Interviewer: The target is an ArsR family transcriptional regulator from Rhodothermus marinus.

Its sequence is: MTARPDNDQPQVAATASCCVPPRLQRLPASEAGHRARQLKALGHPVRLQILHLLAQAGDALCVCDIEAYFELKQPTISHHLRWLKEAGFLAAEVRGTYTYYRLQPEALSGLTGWLQQLTM

The starting design, a 66-residue minibinder, is: SPETRREIDRRFNQIAAIVNKSDYSEDTIFEIYAVAERASRNDDLETMERLFSAVERGTFDVRDFQ

Backbone model:
């Protein structure tokens, strides 16, 4: 176990192997899956529009308020909302007979931060 | 007619209830909704009834609805 690097000293960058450089690491599988699910949930024009509407509202909206901005039936809108919620971008709360949705901005901020790291 | 539109809406809601309890993939669910939206927009009760039957029996294939 004693491959002690020598080893406070600066070293030249490792030469890349034919397949994978030895000093590179993959994301944990759970994180890669999480980010892929987030990106898939954002990959639809209706869902991007829903997020844009909720950001402007600054508060929760019910499904009927959201539906008013689209030429789609309520079950279709509810499916998009469910997918955004399951990906962590929305929280849902039942108020009386209606379900209200609000942004969870931490999910978007987390994704944005992760994407920014790729450009550094 | 108003009666035709009302029946289309009823079937749409029934389809939604089935897919919400199903183990269909998200891609398949999206395809089902796309067919339902097209049928609703066109007041096409025949297509909506065919879609409902396919979803209810678990035999939905998007190629049957193109």
């Amino acid at each position: 176990m004693t491959a002690r690097p020598d080893n406070d000293q600066p070293q030249v960058a490792a030469t890349a192997s034919c397949c994978v450089p030895p000093r590179l690491q993959r994301l944990p599988a759970s994180e890669a899956g999480h980010r892929a699910r987030q990106l898939k949930a954002l990959g639809h024009p209706v869902r991007l529009q829903i997020l844009h509407l909720l950001a402007q509202a600054g508060d929760a909206l019910c499904v009927c308020d959201i539906e008013a901005y689209f030429e789609l039936k309520q079950p279709t809108i509810s499916h998009h909302l469910r997918w955004l919620k399951e990906a962590g971008f929305l929280a849902a709360e039942v108020r009386g007979t209606y379900t209200y949705y609000r942004l969870q901005p931490e999910a978007l901020s987390g994704l944005t931060g992760w994407l920014q790291q790729l450009t550094m | 007619s108003p009666e035709t539109r009302r029946e289309i809406d009823r079937r749409f809601n029934q389809i939604a209830a089935i897919v919400n309890k199903s183990d269909y993939s998200e891609d398949t669910i999206f395809e089902i909704y796309a067919v339902a939206e097209r049928a609703s927009r066109n007041d096409d009760l025949e297509t909506m009834e065919r879609l409902f039957s396919a979803v209810e029996r678990g035999t939905f294939d998007v190629r049957d609805f193109q």

What is the site like?

Designer: It is largely helical. The binder's first two helices meet the target's Pro75, Thr76, His79, His80 and Trp83, with positive charges from Lys40 and the loop residue Lys73. All structures and binding effects here are computed predictions, not laboratory measurements.

Interviewer: Glu26, in the binder's second helix, forms a salt bridge with target Lys40, and both touches and hydrogen-bonds to Trp83. Does E26N bind less or more avidly in the prediction?

Designer: Far more avidly, as modelled, so the edit is kept. Asn26 lies against target His79 and Trp83, with a hydrogen bond to Glu86 and a backbone hydrogen bond with His79. Binder Asp27 takes over Lys40, so the new bonds apparently come without sacrificing the charge pair.

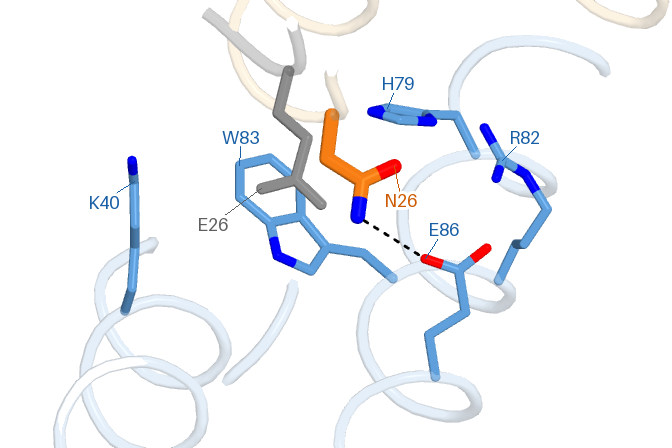
E26N near target Lys40, His79, Trp83 and Glu86, with the old side chain gray, the new one orange and target residues blue. Dashes in these pictures mark polar contacts in a single prediction; the description keeps to bonds found in a majority of the models.

Interviewer: Binder Ile29 rests against target His79. True or false: with I29K, predicted binding falls below the best design so far.

Designer: True, it is predicted to bind less well, so Ile29 stays. Lys29 still touches His79, so the contacts don't explain the loss.

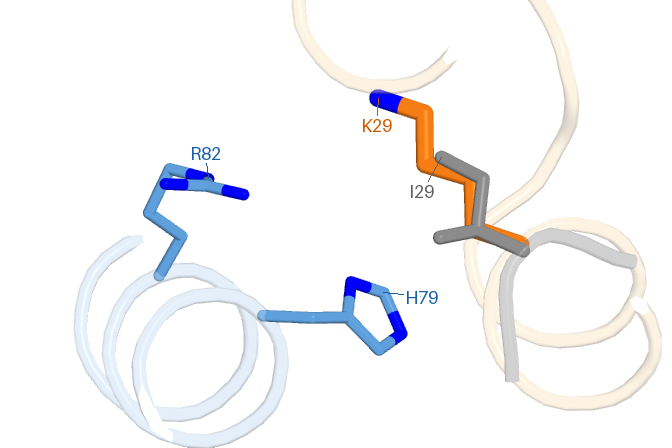
I29K beside target His79 and Arg82.

Interviewer: Now I29K comes with D27E, which lengthens the binder's partner for target Lys40. Is the pair tolerated?

Designer: Yes, with predicted affinity about unchanged, though neither is kept. Lys29 touches target His79, while Glu27 holds Lys40 and also reaches Trp83, perhaps offsetting the lysine's cost.

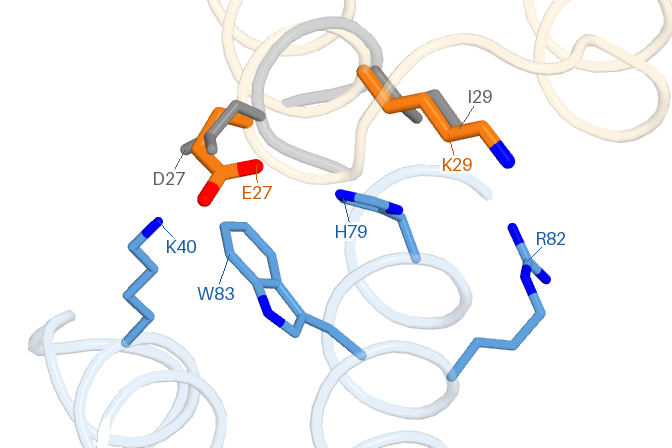
D27E and I29K with target Lys40, His79, Arg82 and Trp83.

Interviewer: Arg41, farther along the binder's second helix, has no lasting target contact. Does R41K hold on more tightly?

Designer: Seemingly not; its modelled grip stays similar, and Arg41 remains. Lys41 hydrogen-bonds to the backbone of target Glu71, which appears to add little.

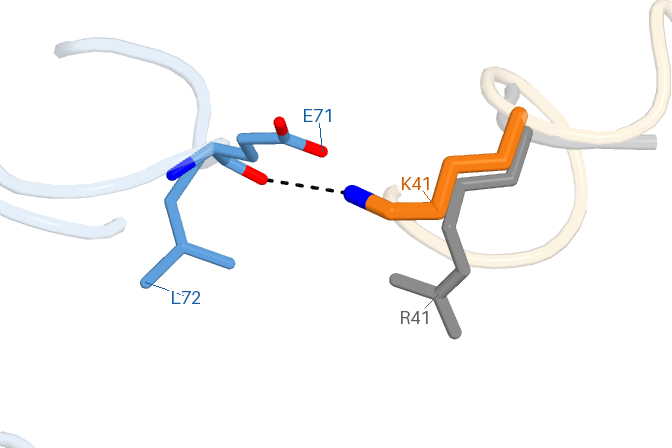
R41K near target Glu71 and Leu72.

Interviewer: N13E changes a first-helix residue that grazes target Pro75, and D27F replaces the partner of target Lys40. Rate the pair: helps, hurts or neutral?

Designer: It hurts predicted binding badly and is dropped. Glu13 still grazes Pro75, Phe27 leans on target Trp83, and binder Arg5 sits near the like-charged target Lys73. The lost salt bridge may matter, but neither edit is isolated.

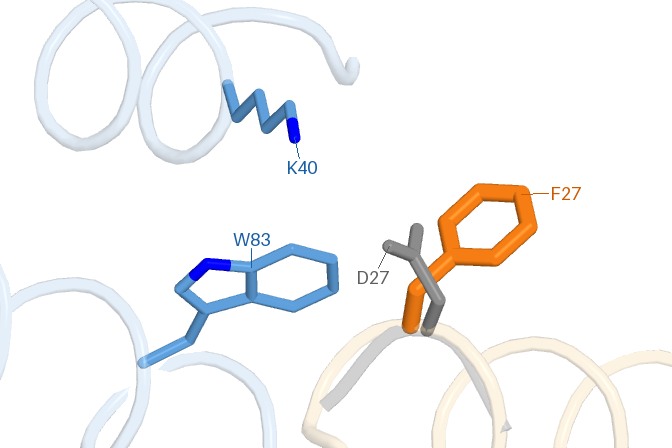
D27F with target Lys40 and Trp83.

Interviewer: N26E removes the asparagine bonded to target His79 and Glu86, and F30L replaces a second-helix ring lying against target His44 and His80. Tell me plainly whether they help or harm.

Designer: They help predicted binding, and both are kept. Glu26 now pairs with target Arg47, hydrogen-bonds to His79 and touches His79 and Trp83. Leu30 only brushes His44, His79 and His80. Binder Asp27 loses target Lys40, and binder Tyr33 loses target Pro75 and Thr76. Glutamate fares worse than asparagine alongside Phe30, so the smaller leucine may be what lets it reach Arg47.

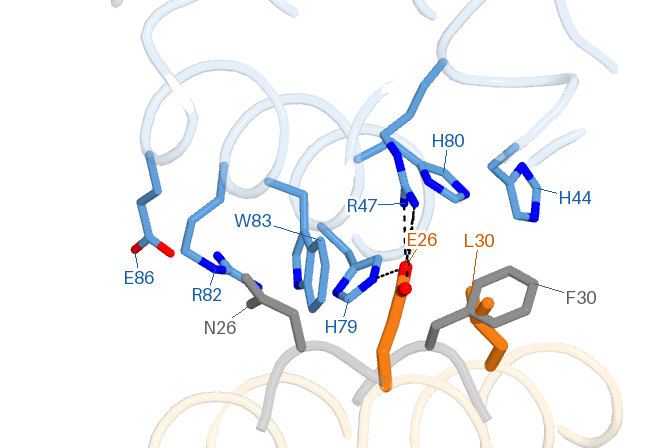
N26E and F30L among target His44, Arg47, His79, His80 and Trp83.

Interviewer: Binder Phe12, in the first helix, covers target Lys73 and Pro75, while binder Ile29 meets His79. With F12V and I29L, is binding expected to be less or more avid?

Designer: Far less avid, by prediction, and both are discarded. No reliable bound arrangement emerges. Valine may be too small to replace the ring, though leucine's different shape could contribute.

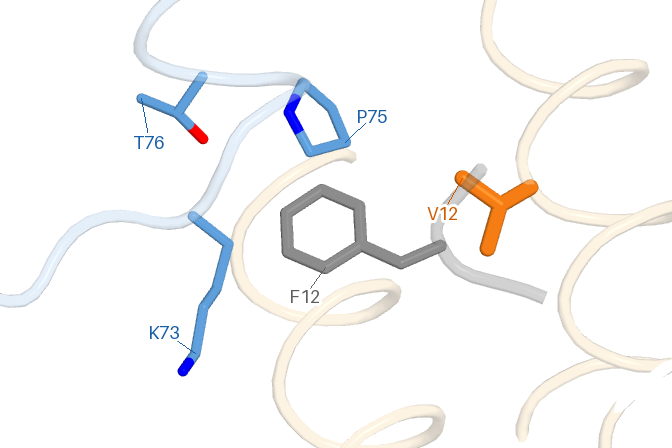
F12V beside target Lys73, Pro75 and Thr76.

Interviewer: Binder Glu26 engages target Arg47, His79 and Trp83. True or false: E26V no longer matches the best design so far.

Designer: True, predicted binding is far weaker, so Glu26 stays. The binder cannot be placed with confidence. Valine offers none of the side-chain polar bonds of glutamate or asparagine, which this position probably needs.

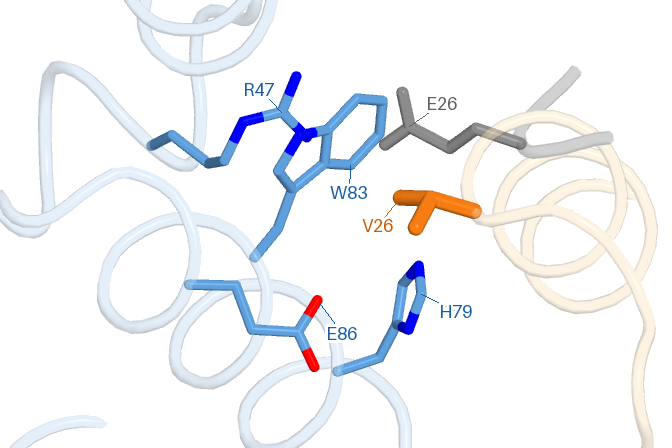
E26V with target Arg47, His79, Trp83 and Glu86.

Interviewer: D9R reverses a first-helix charge paired with target Lys73, and L30M replaces the leucine skimming the target's histidines. Are they tolerated?

Designer: No, much predicted affinity is lost, and neither is kept. Arg9 finds no stable partner, and binder Glu26 stops packing against target His79. Met30 meets target His80, binder Asn20 meets Arg82, and binder Tyr33 regains Pro75 and Thr76. I suspect the broken salt bridge, but the edits aren't separated.

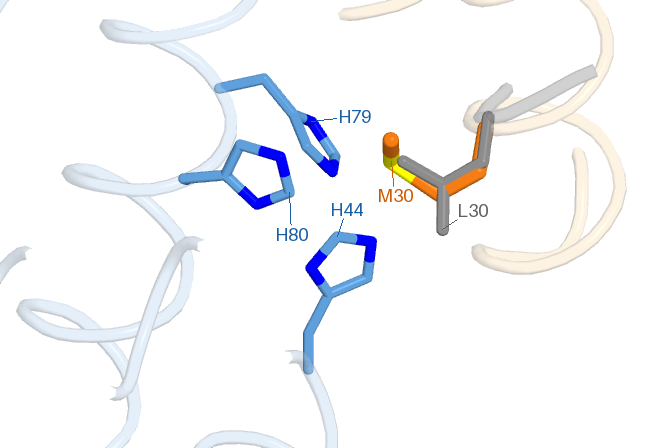
L30M near target His44, His79 and His80.

Interviewer: L30H alone replaces that same lightly touching leucine. Does this candidate hold on more tightly?

Designer: Seemingly not; its computed grip loosens greatly, so Leu30 remains. His30 just grazes target His44. Binder Glu26 gains target Lys40 but loses its hydrogen bond to His79, and binder Tyr33 regains Pro75 and Thr76. In the binder's first helix, Asp9 and Ala16 lose target Lys73 and Pro75, respectively. Histidine may shift how the whole binder sits.

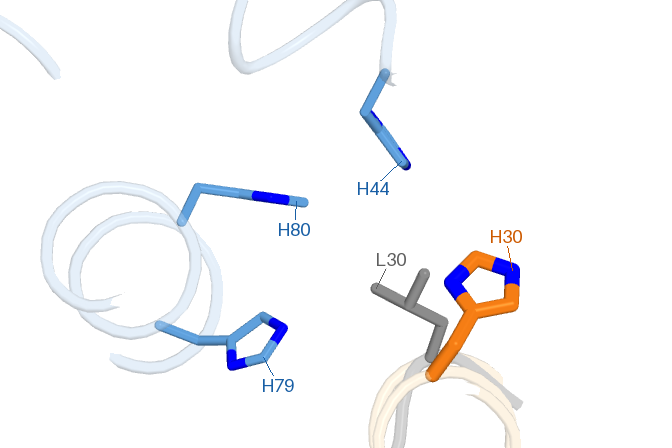
L30H near target His44, His79 and His80.

Interviewer: The next candidate combines E26N, L30D, S40D and R41K. Beforehand, binder Glu26 holds target Arg47, Leu30 skims the histidines, Ser40 grazes target Lys73, and Arg41 has no steady partner. How do you rate it?

Designer: It helps predicted binding and becomes the best design so far. Asp30 takes over the Arg47 salt bridge and His79 hydrogen bond, and touches target Trp83. Asn26 bonds to target Glu86 again while resting on His79 and Trp83. Asp40 pairs with Lys73, and Lys41 bonds to the backbone of target Glu71. Binder Asp27 recovers target Lys40, and binder Tyr33 recovers Pro75 and Thr76. Satisfying Arg47, Glu86 and Lys40 together plausibly explains the gain, though no single edit can claim it.

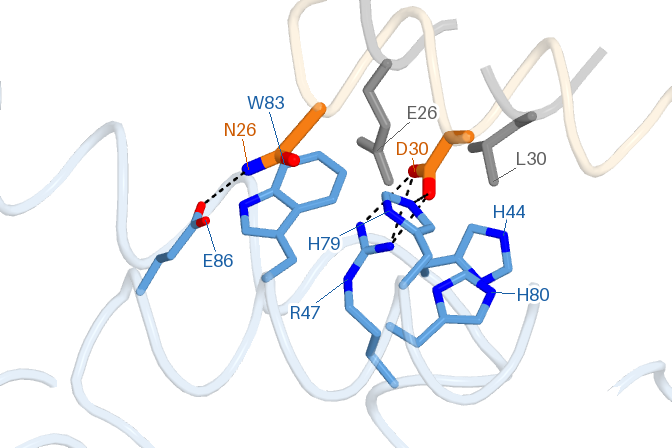
E26N and L30D among target Arg47, His79, Trp83 and Glu86.

Interviewer: Consider N26I, Y33F, E37K and D40G. Binder Asn26, Tyr33 and Asp40 make the contacts just described. Glu37, on the same helix, lies against target Leu72, Lys73 and Thr76, hydrogen-bonding to Thr76 and the Lys73 backbone. Plainly, help or harm?

Designer: Severe harm to predicted binding, and none is kept. There is no dependable pose to inspect. Stripping polar groups while putting a positive charge near Lys73 is a likely cause, but the blame cannot be divided.

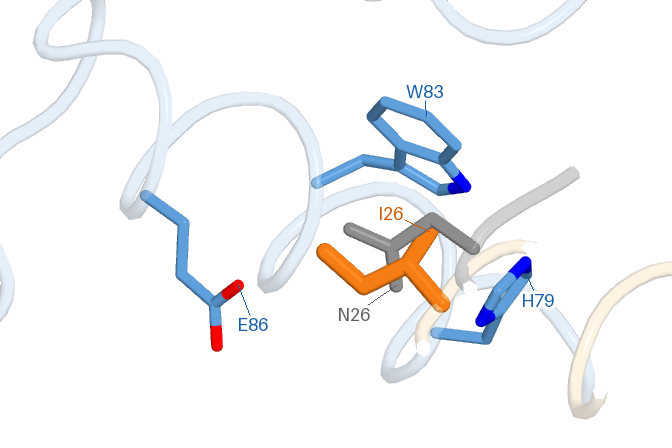
N26I beside target His79, Trp83 and Glu86.

Interviewer: F12Q replaces the ring over target Lys73 and Pro75, and E37R replaces that hydrogen-bonded glutamate. Does this candidate bind less or more avidly in the model?

Designer: Far less avidly, as computed, so it is set aside. Gln12 hardly reaches Lys73, and Arg37 keeps only target Leu72. Binder Asp9 and Lys41 lose their bonds to target Lys73 and Glu71. Together, the edits seem to undo the hold on this loop.

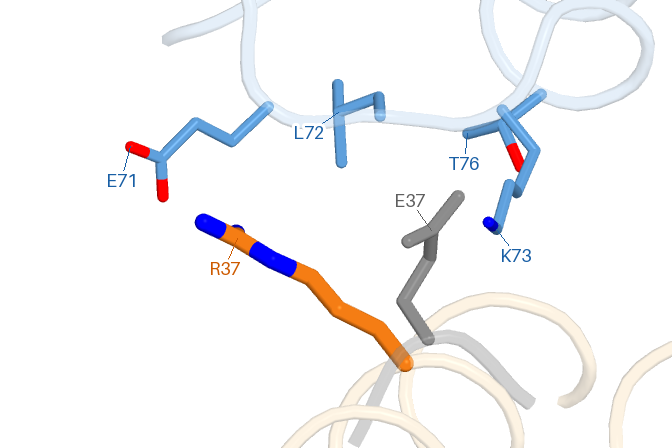
E37R with target Glu71, Leu72, Lys73 and Thr76.

Interviewer: Take N20L, I29W, Y33E and D40N. In the binder, first-helix Asn20 grazes target Arg82, Ile29 meets His79, Tyr33 spans Pro75, Thr76 and His79, and Asp40 pairs with Lys73. True or false: predicted binding declines.

Designer: True, it is predicted to fall steeply, and all are dropped. The binder's placement becomes uncertain. Tryptophan may crowd His79, and glutamate may replace tyrosine's broad surface poorly, but these are guesses.

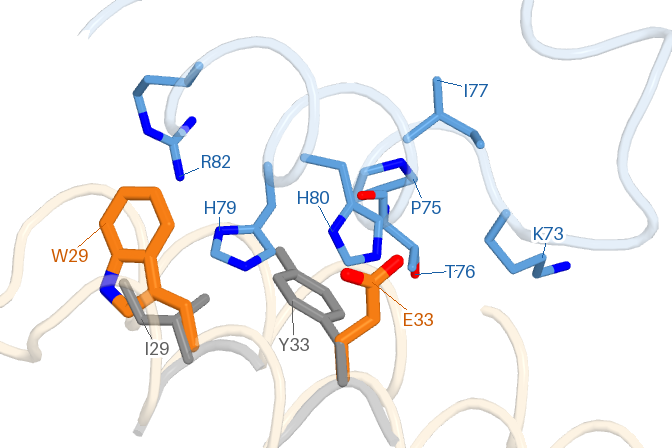
Y33E and I29W laid onto the earlier design's pose, near target Pro75, Thr76, His79 and Arg82.

Interviewer: K21R and R57A alter the binder's first and third helices, at residues without steady target contacts. Are they tolerated?

Designer: Yes, with expected affinity about the same, though they aren't carried forward. Neither new residue engages the target, which probably explains it.

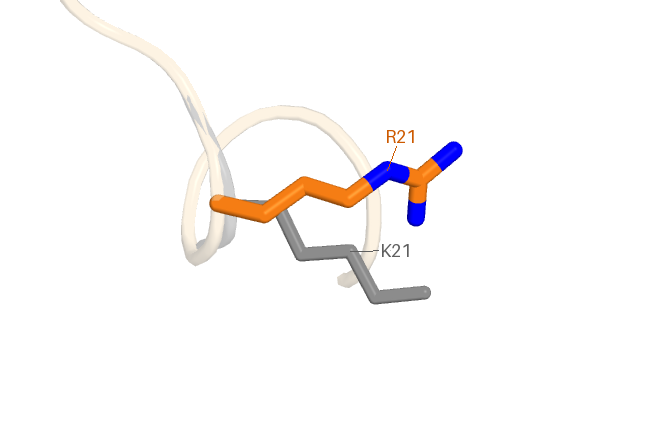
K21R, with no target residue close enough to draw.

Interviewer: D40N alone neutralizes the binder aspartate paired with target Lys73. Does it hold on more tightly?

Designer: Seemingly not; the predicted grip is similar, and Asp40 stays. Asn40 merely brushes Lys73, so that salt bridge looks dispensable, perhaps because binder Asp9 and Glu37 already engage the lysine.

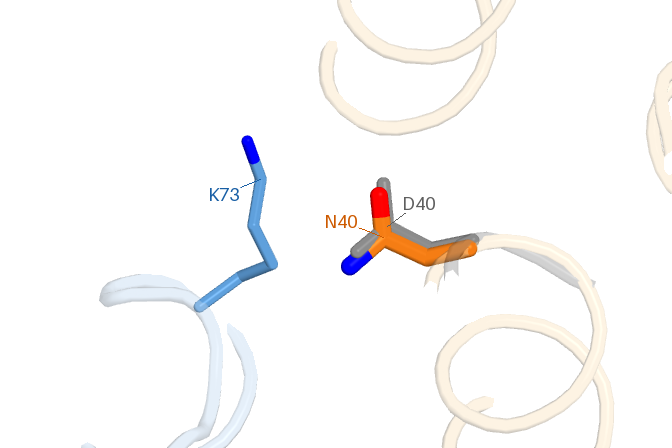
D40N beside target Lys73.

Interviewer: E37P replaces the glutamate bonded to target Thr76 and the Lys73 backbone. Helps, hurts or neutral?

Designer: It hurts predicted binding greatly and is rejected. Pro37 makes no lasting contact, and the binder sits differently. Proline cannot make those hydrogen bonds and may also distort the helix.

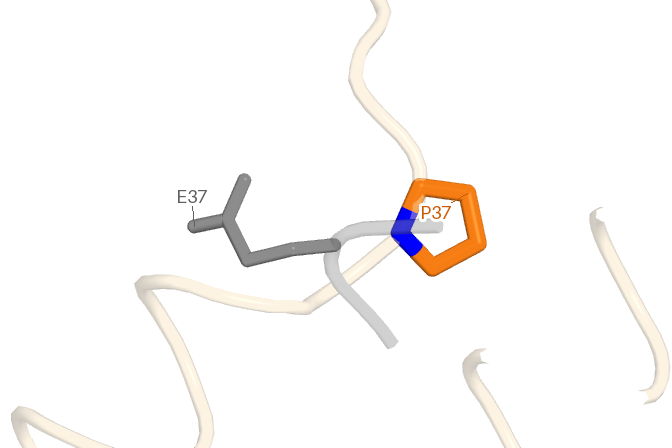
E37P, with the earlier binder laid onto the candidate's pose and no target residue close enough to draw.

Interviewer: Which design comes out best overall?

Designer: The candidate that combines E26N, L30D, S40D and R41K. Relative to the start, it carries E26N, F30D, S40D and R41K. It is predicted to bind far better, with a confidently modelled interface, although binder Arg5 sits near the like-charged target Lys73.

Its sequence is: SPETRREIDRRFNQIAAIVNKSDYSNDTIDEIYAVAERADKNDDLETMERLFSAVERGTFDVRDFQ

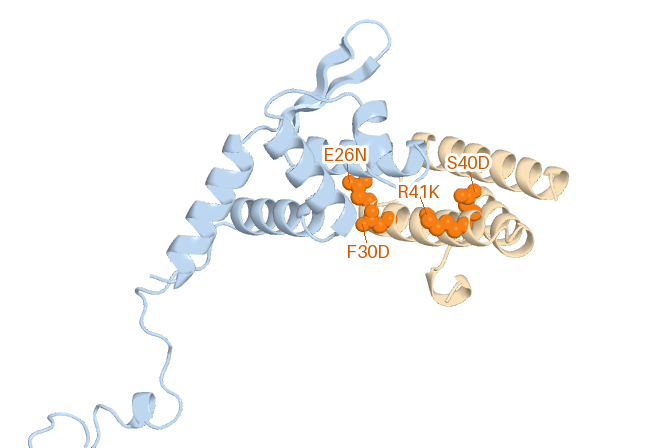
The final complex, with the target pale blue, the binder pale orange and side chains that differ from the start as orange spheres.

Interviewer: What does this target want from a binder?

Designer: The predictions favor well-placed acidic side chains around a patch of nonpolar contact. On the binder's second helix, that means Asp30 for target Arg47 and His79, an acid at 27 for target Lys40, and Glu37 for Thr76 and the Lys73 backbone. Position 26 suits a hydrogen-bonding residue: asparagine facing target Glu86, or glutamate reaching Arg47 when leucine occupies 30. On the first helix, Asp9 pairs with target Lys73.

The packing comes from binder Phe12, Ala16, Ile29 and Tyr33, against target Lys73, Pro75, Thr76 and His79, though the evidence for the rings, like that for Asp9, comes from combined edits. Binder positions 21, 40, 41 and 57 look more forgiving.

The predictions disfavor valine at 26, histidine at 30, proline at 37 and lysine alone at 29. They also argue against combinations that remove the aromatic rings or put positive charge at 9 or 37, facing target Lys73.